# Reading a nanobody interface on Helicobacter ribonuclease HII

The surface this nanobody covers on Helicobacter ribonuclease HII is a stretch of beta strand flanked by helices. The strand offers backbone hydrogen bonds and aromatic side chains, while the helices mix polar and hydrophobic groups.

Target sequence: MVCGIDEAGRGCLCGSLFVCGVLGEENMLSSLGIKDSKKLSTKQRFVLDATLQELTKEKRLYFYLIEKSAQDIDTFGISVCMKEALESILRHFLDLRLNIEQFLFDGNTTFGIDKKYSNLHTLIKGDEKNLLIAAASIIAKVAKDSQMLQLHKMYPQYDFASNKGYGTAKHKEAINEFGITPFHRKSFRLS

Starting nanobody: QVQLVESGGGLVQAGGSLRLSCTASGRTSSIKTVAWFRQAPGKERDRVSAITGYGGITWYHDSVKGRFTISRDNAKNTVYLQMNSLKPEDTAVYYCAALKVYSISPGVEYDYWGQGTQVTVSS

Predicted starting complex, target first:
Amino acid sequence: MVCGIDEAGRGCLCGSLFVCGVLGEENMLSSLGIKDSKKLSTKQRFVLDATLQELTKEKRLYFYLIEKSAQDIDTFGISVCMKEALESILRHFLDLRLNIEQFLFDGNTTFGIDKKYSNLHTLIKGDEKNLLIAAASIIAKVAKDSQMLQLHKMYPQYDFASNKGYGTAKHKEAINEFGITPFHRKSFRLS
Amino acid sequence: QVQLVESGGGLVQAGGSLRLSCTASGRTSSIKTVAWFRQAPGKERDRVSAITGYGGITWYHDSVKGRFTISRDNAKNTVYLQMNSLKPEDTAVYYCAALKVYSISPGVEYDYWGQGTQVTVSS
């Protein structure tokens, strides 16, 4: 089995960072039409997430999703949050005592994880090259999108349902007019 | 840290119902997944049900599906297990457990455990 890892929301002005690991056999996913979550519609991502959750319930996939809040990011910085999330995913899956060939993280850095985690490899555009990374991307994206939909109900003036916490012109205009919420990343440049 | 306290266990006749509660205290914002486990005498501890804060995703063991319902009340930091149509085979100590991460995957090792509450189903 291989563990694919990806994140969502690293560059957002608002809401949490989500980092997901998915462990399984890539051939279990080959018929599902899985692609990089950013190439799918929001509705397609929610449908695929539900399918992935059913496979998890059937013991055909394993998933582990880490959330780092805006407060965590402000306190420790985004790179430390990423490092801690990656290490938590690796530790958790290694504790399952399953046969894991390798861990594949979508990107070009491991954020300086402890050297004892020797079986983590980066893969640039990994969500286009490996279906387990693509599955991790979908789960992380759906978690981020779901959070932003909930925040939109509380703070409709920021248009989180559309911008998903990213710094669009409309989002930045709302920050100028209404200020920030407790869920904005104060350590980020918000203007 | 996090403390988990179970309540609602007891003795019930077959076909009856019980509602278990798991109340969390301490750093409860770190809790992302809650599960119920049970252990009958001489058997290994088995997961019965789980619920995550991510999308309200639930999991049920096949032996309880359709009879048991897991739910949560975030305002009270409490997770419930409604147990209906109870059978003598459901007799066990029931444990609440929590994870700092979102997962319903099987075989996940849980971060926090309660002391357990006895459920006894008489025929």
């Amino acid at each position: 089995m291989v563990c694919g890892i990806d994140e969502a929301g690293r560059g957002c002005l608002c809401g949490s960072l989500f980092v997901c690991g998915v462990l399984g056999e890539e051939n279990m996913l080959s018929s599902l039409g899985i692609k990089d979550s950013k190439k799918l519609s929001t509705k397609q991502r929610f449908v695929l997430d539900a399918t992935l959750q059913e496979l998890t319930k059937e013991k055909r996939l394993y998933f582990y999703l880490i959330e780092k809040s805006a407060q965590d990011i402000d306190t420790f910085g985004i790179s430390v949050c990423m490092k801690e999330a990656l290490e938590s995913i690796l530790r958790h899956f290694l504790d399952l005592r399953l046969n894991i060939e390798q861990f594949l993280f979508d990107g070009n850095t491991t954020f300086g994880i402890d050297k004892k985690y020797s079986n983590l490899h980066t893969l640039i555009k990994g969500d286009e090259k490996n279906l387990l990374i693509a599955a991790a991307s979908i789960i992380a994206k759906v978690a981020k999108d779901s959070q932003m939909l909930q925040l939109h109900k509380m703070y409709p003036q920021y248009d989180f349902a559309s911008n998903k916490g990213y710094g669009t012109a409309k989002h930045k205009e709302a920050i100028n007019e209404f200020g920030i919420t407790p869920f904005h990343r104060k350590s980020f440049r918000l203007s | 840290q996090v403390q988990l306290v179970e309540s609602g266990g007891g003795l019930v006749q077959a076909g009856g119902s019980l509602r278990l509660s798991c109340t969390a205290s301490g750093r409860t914002s770190s809790i992302k997944t809650v599960a119920w486990f049970r252990q009958a005498p001489g058997k290994e501890r088995d997961r019965v049900s789980a619920i995550t804060g991510y999308g309200g995703i639930t999991w049920y063991h096949d032996s309880v599906k359709g009879r048991f319902t897991i739910s949560r009340d975030n305002a009270k930091n409490t997770v419930y297990l409604q147990m209906n149509s109870l059978k003598p085979e459901d007799t066990a100590v029931y444990y609440c457990a929590a994870l700092k991460v979102y997962s319903i995957s099987p075989g996940v090792e849980y971060d926090y455990w309660g002391q357990g509450t006895q459920v006894t189903v008489s025929s």

Residues are numbered sequentially along each chain, not by an antibody scheme. The binder's CDR3 loop runs along the target strand from Tyr62 to Glu67, and CDR2 faces the helices. Each candidate adds a mutation to the running best. Every structure and outcome here is a computational estimate, not a measurement.

## 1. Tyr54 to Asn

Can a small amide stand in for this CDR2 ring? Tyr54 hydrogen-bonds to the target's Asp49 and rests against its Leu65, Ile139, Val142 and Ala143.

Result: The candidate scores far below the starting design, and its placement on the target is uncertain. Asn is probably too short and polar to cover this hydrophobic patch.

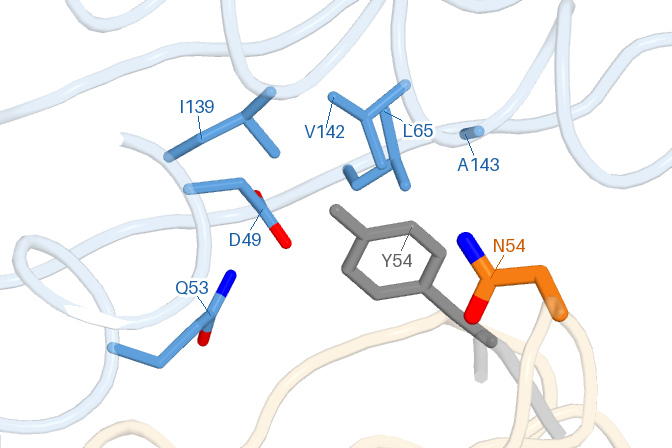
Binder Tyr54 (gray) to Asn (orange), with target residues including Asp49, Leu65 and Val142 in blue. The close-ups each come from a single predicted structure, whose polar contacts are dashed; only those that persist from model to model count as bonds in the text.

## 2. Thr58 to Tyr

What does a large aromatic do at the edge of the interface? Thr58, in CDR2, only grazes the target's Lys57.

Result: The mutation is predicted to impair binding. Position 58 gains a backbone hydrogen bond to Lys57, but binder Ile104 loses contact with target Thr56. The added bulk may disturb neighboring packing.

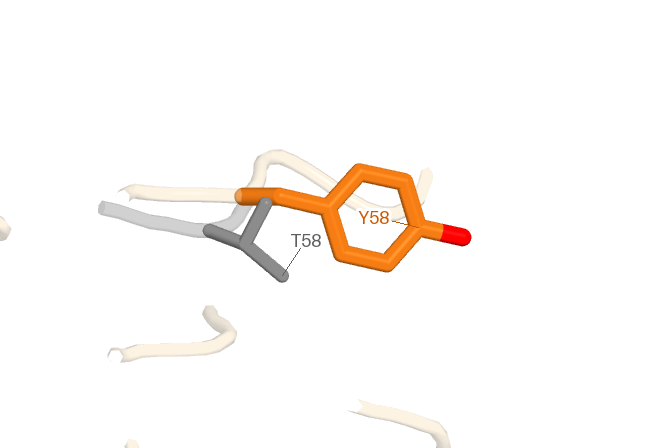
Binder Thr58 to Tyr, with no target residue near enough to be drawn.

## 3. Tyr102 to Asp

How does an acid fare in CDR3? Tyr102 pairs its backbone with the target's Leu65, lies against Leu65 and Glu67, and hydrogen-bonds to Glu67.

Result: The modelled interaction gets much weaker, with no reliable binding arrangement. Asp removes the ring and would bring a negative charge near Glu67, and both changes plausibly hurt.

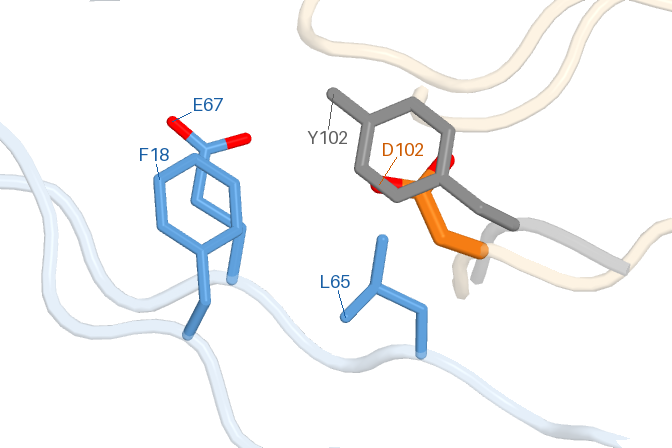
Binder Tyr102 to Asp, beside target Phe18, Leu65 and Glu67.

## 4. Ile104 to Ser

Can a hydroxyl replace a branched hydrocarbon? Ile104, in CDR3, nestles against the target's Thr56, Lys57 and Phe63.

Result: This is predicted to be highly damaging. Ser still touches Thr56 and Phe63 and adds hydrogen bonds to the Phe63 backbone, but no longer reaches Lys57. Binder Tyr102 also stops packing against target Glu67. The new bonds apparently cannot make up for lost hydrophobic contact.

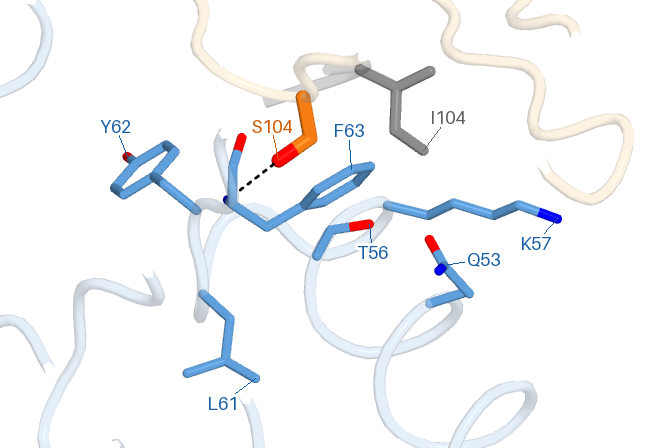
Binder Ile104 to Ser, among target residues including Thr56, Lys57 and Phe63.

## 5. Ser105 to Gly

What happens without a side chain at this CDR3 position? Ser105 sits against the target's Tyr62 and hydrogen-bonds to the backbone of its Phe63.

Result: The candidate falls far below the running best and has no dependable pose. Gly likely gives up a polar anchor while making the loop floppier.

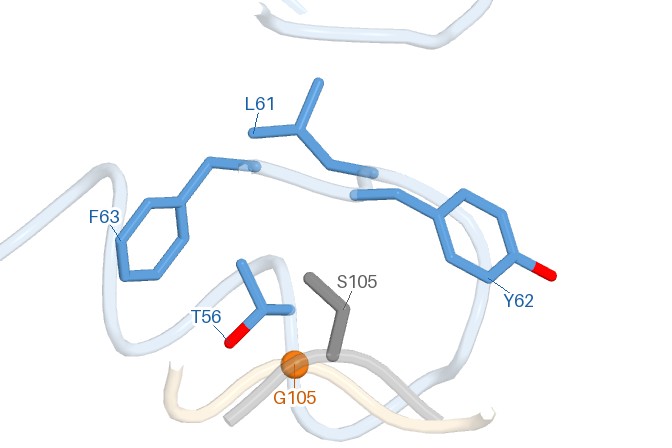
Binder Ser105 to Gly, near target Thr56, Leu61, Tyr62 and Phe63.

## 6. Ile104 to Leu

Are two isomers interchangeable? Leu matches Ile104 in size but branches farther from the backbone, presenting a different shape to the target's Thr56, Lys57 and Phe63.

Result: Predicted binding is much weaker. Leu only brushes Phe63, and binder Tyr102 again loses its packing against target Glu67. A new hydrogen bond from binder Tyr54 to the target's Ile139 backbone does not compensate. Taken with the Ser result, this suggests that the site needs Ile's shape as well as its greasiness.

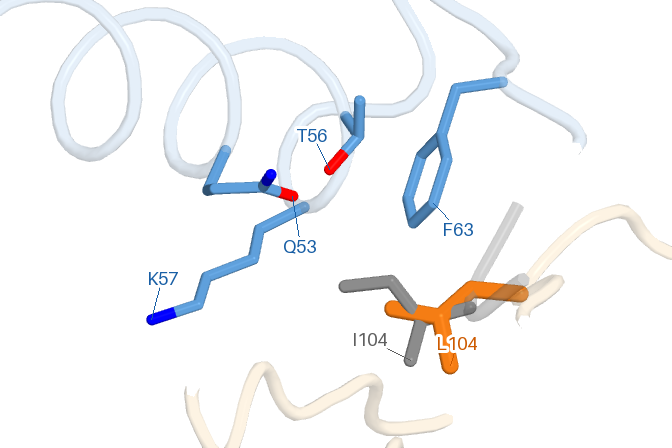
Binder Ile104 to Leu, with target Gln53, Thr56, Lys57 and Phe63.

## 7. Gly107 to Tyr

What does adding a ring to this part of CDR3 do? Gly107 makes only glancing contact with the target's Leu96.

Result: The mutation is predicted to impair binding severely. Tyr packs against target Tyr62 and Leu96, and binder Tyr102 reaches target Phe18. However, binder Ser105 loses its bond to the target's Phe63 backbone, and binder Tyr54 leaves target Ile139. The loop may need Gly's small size or flexibility to sit against the strand.

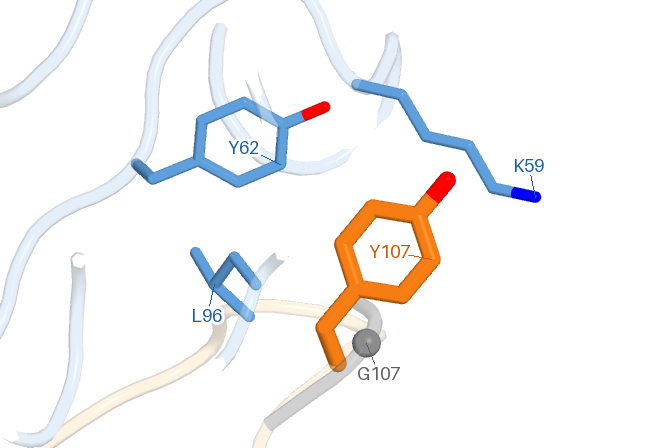
Binder Gly107 to Tyr, alongside target Lys59, Tyr62 and Leu96.

## 8. Ser105 to Asn

How does an amide compare with a hydroxyl? Asn is somewhat longer than Ser105, which contacts the target's Tyr62 and Phe63 backbone.

Result: The modelled interaction gets stronger, and this becomes the running best. Asn keeps both contacts and also packs against and hydrogen-bonds to target His92. Elsewhere, binder Lys32 takes over from Tyr102 in packing against target Glu67. The extra polar reach may help in this setting.

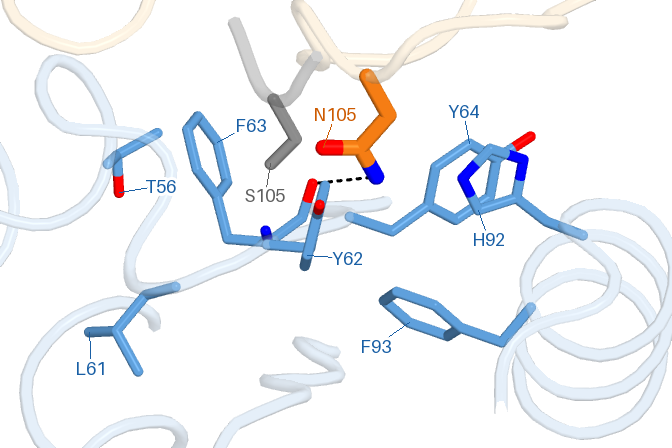
Binder Ser105 to Asn, with target residues including Tyr62, Phe63 and His92.

## 9. Gly55 to Asn

What does a polar side chain do next to the binder's Tyr54? Gly55, in CDR2, scarcely meets the target's Gln53.

Result: This scores above the running best and is carried forward together with Asn105. Asn55 only skims target Phe46, Asp49, Val142 and Ser146. Its neighbor Tyr54 changes more, trading the target's Asp49, Phe63 and Leu65 for Phe18, Ser146 and Gln147. The benefit may be indirect, through a reseating of the loop.

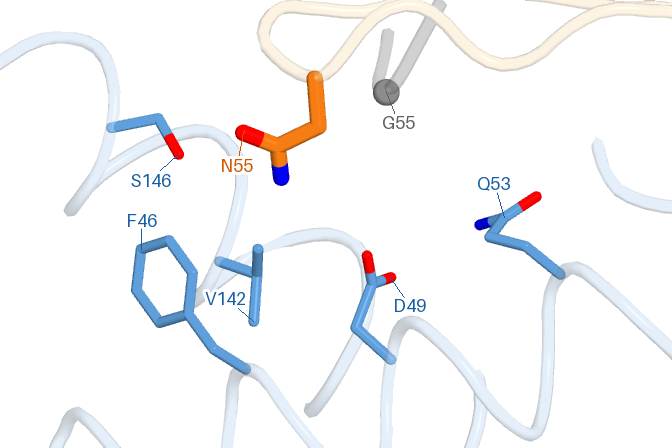
Binder Gly55 to Asn, facing target Phe46, Asp49, Gln53, Val142 and Ser146.

## 10. Thr52 to Leu

Does a longer, greasier side chain matter here? Thr52, in CDR2, lies just within reach of the target's Phe63.

Result: The mutation is predicted to be tolerated, with no clear gain, so Thr stays. Leu does pack against Phe63. Binder Tyr54 meanwhile leaves target Phe18, Ser146 and Gln147 and hydrogen-bonds to Asp49 and Gln53. These gains and losses may cancel.

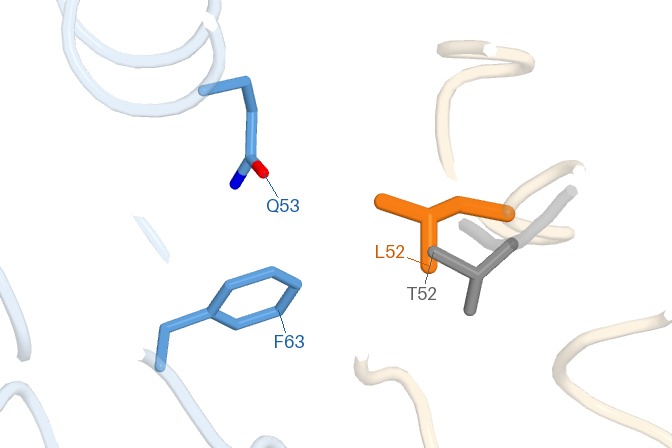
Binder Thr52 to Leu, near target Gln53 and Phe63.

## 11. Asn105 to Phe

How does a ring fare among the target's aromatics? Binder Asn105 lies against target Tyr62 and hydrogen-bonds to His92 and the Phe63 backbone.

Result: The candidate scores far below the running best, and its docking is too uncertain to interpret. Phe's side chain cannot make those hydrogen bonds and is probably too bulky. The Gly result also points to a need for a compact polar group.

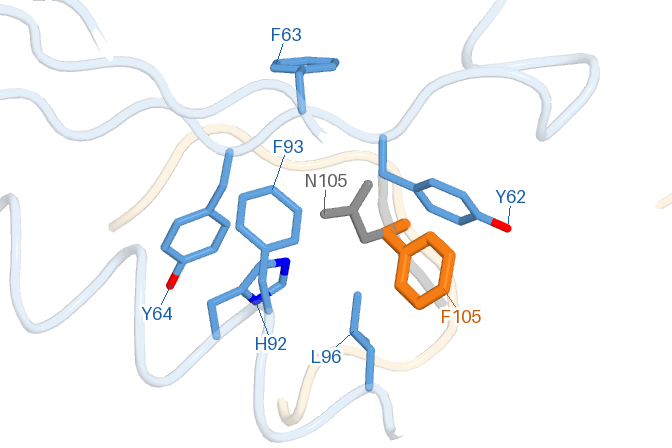
Binder Asn105 to Phe, with target residues including Tyr62, Phe63 and His92.

## 12. Asn55 to Phe

What if this CDR2 position turns large and hydrophobic? Asn55 lightly touches the target's Phe46, Asp49, Val142 and Ser146.

Result: The modelled interaction gets weaker. Phe packs against Val142 and Ser146, while binder Tyr54 gives up target Phe18, Ser146 and Gln147 and returns to Asp49 and Leu65. Crowding is possible, but a similar Tyr54 shift is harmless in candidate 10, so the contacts do not fully explain the loss.

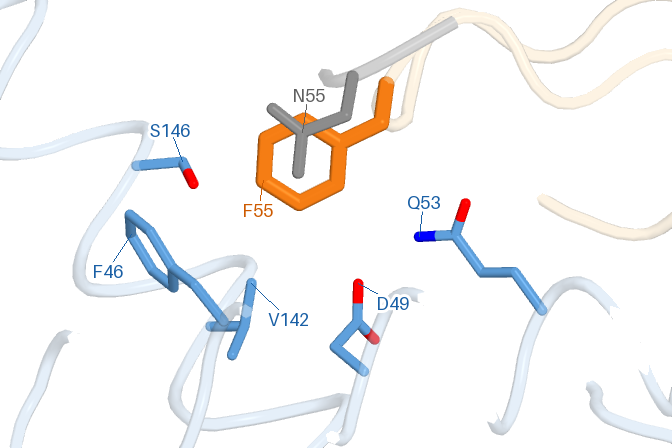
Binder Asn55 to Phe, facing target Phe46, Asp49, Gln53, Val142 and Ser146.

## 13. Asn105 to Ser

How does the original residue compare now that the binder has Asn55? Asn105 links the target's Tyr62, Phe63 backbone and His92.

Result: Predicted binding is essentially unchanged, and Asn105 is retained. Ser keeps the Tyr62 and Phe63 contacts but loses the His92 hydrogen bond. Binder Val101 now meets His92, and binder Tyr54 gains target Glu67 and Gln150. The His92 bond thus seems dispensable here, and Asn's earlier advantage appears to depend on context.

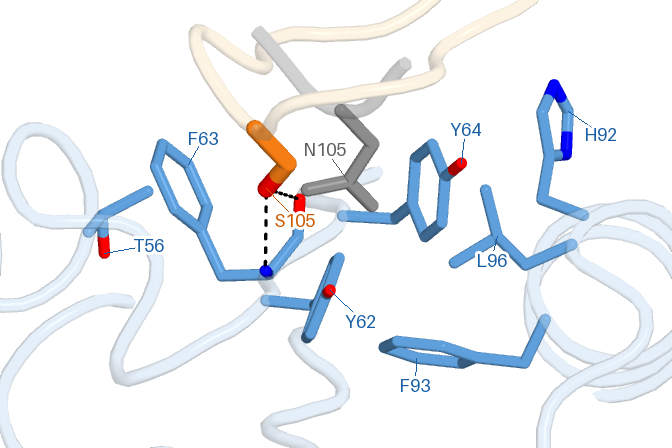
Binder Asn105 to Ser, with target residues including Tyr62, Phe63 and His92.

## 14. Ser103 to Ile

Can a hydrophobic side chain serve in the middle of CDR3? Ser103 hydrogen-bonds to the target's Phe63 backbone and rests against its Tyr64.

Result: The change is predicted to be very damaging. Ile loses both contacts and meets target His92 instead. Binder Ile104 trades target Thr56 and Lys57 for Phe63, and binder Asn105 swaps its His92 bond for bonds to the target's Thr56 and Leu61 backbone. Ser103 probably helps keep the loop aligned with the strand.

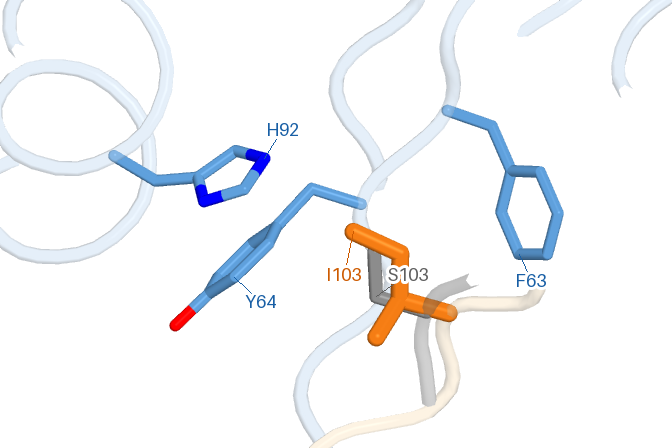
Binder Ser103 to Ile, beside target Phe63, Tyr64 and His92.

## 15. Thr58 to Ala

What does trimming this CDR2 side chain do? Thr58 has only marginal contact with the target's Lys57.

Result: The candidate scores about level with the running best, and Thr stays. Ala grazes Lys57 in the same way. Given the Tyr result, this position seems to contribute little while having limited room for bulk.

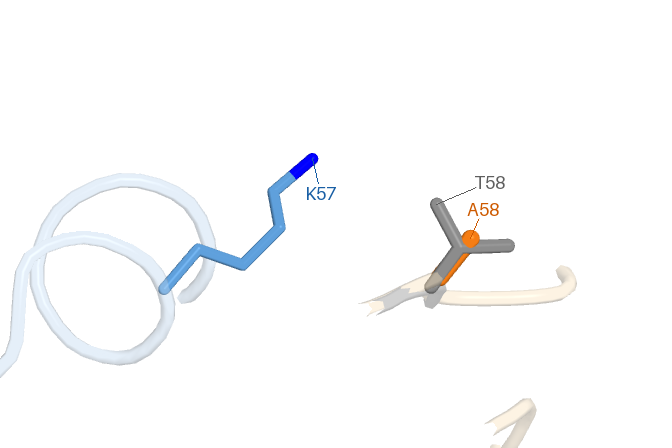
Binder Thr58 to Ala, next to target Lys57.

## What this target wants from a binder

The best design carries Gly55 to Asn and Ser105 to Asn. It scores far above the start, with a confidently predicted interface.

Final nanobody: QVQLVESGGGLVQAGGSLRLSCTASGRTSSIKTVAWFRQAPGKERDRVSAITGYNGITWYHDSVKGRFTISRDNAKNTVYLQMNSLKPEDTAVYYCAALKVYSINPGVEYDYWGQGTQVTVSS

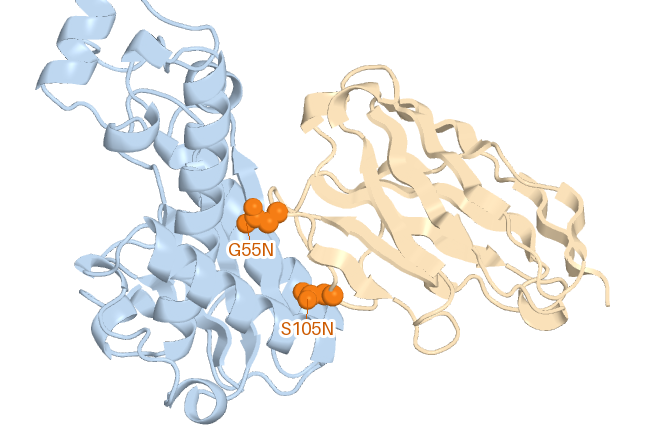
The whole final complex, with the target pale blue, the binder pale orange and the changed side chains as orange spheres.

The predictions favor a CDR3 fitted closely to the target strand. That means Tyr102 against target Leu65 and Glu67, a small hydrogen-bonding Ser103 at the target's Phe63 backbone, and the branched shape of Ile104 against target Thr56 and Lys57. Binder position 105 prefers a compact polar residue, Asn or Ser, and Gly does far better than Tyr at 107.

In CDR2, they favor the ring of Tyr54 against target Phe18 and the helix from Ala143 to Gln150, with Asn55 beside it. Binder position 52 tolerates Leu, and 58 tolerates Ala. In CDR1, Lys32 keeps a salt bridge to target Glu67, though no candidate tests it.

The predictions argue against an acid at binder position 102, shrinking Tyr54, reshaping Ile104, removing the side chain at 105, and adding bulk at 103 or large rings at 55, 58, 105 and 107. New contacts count for little when they unseat the ones along the strand.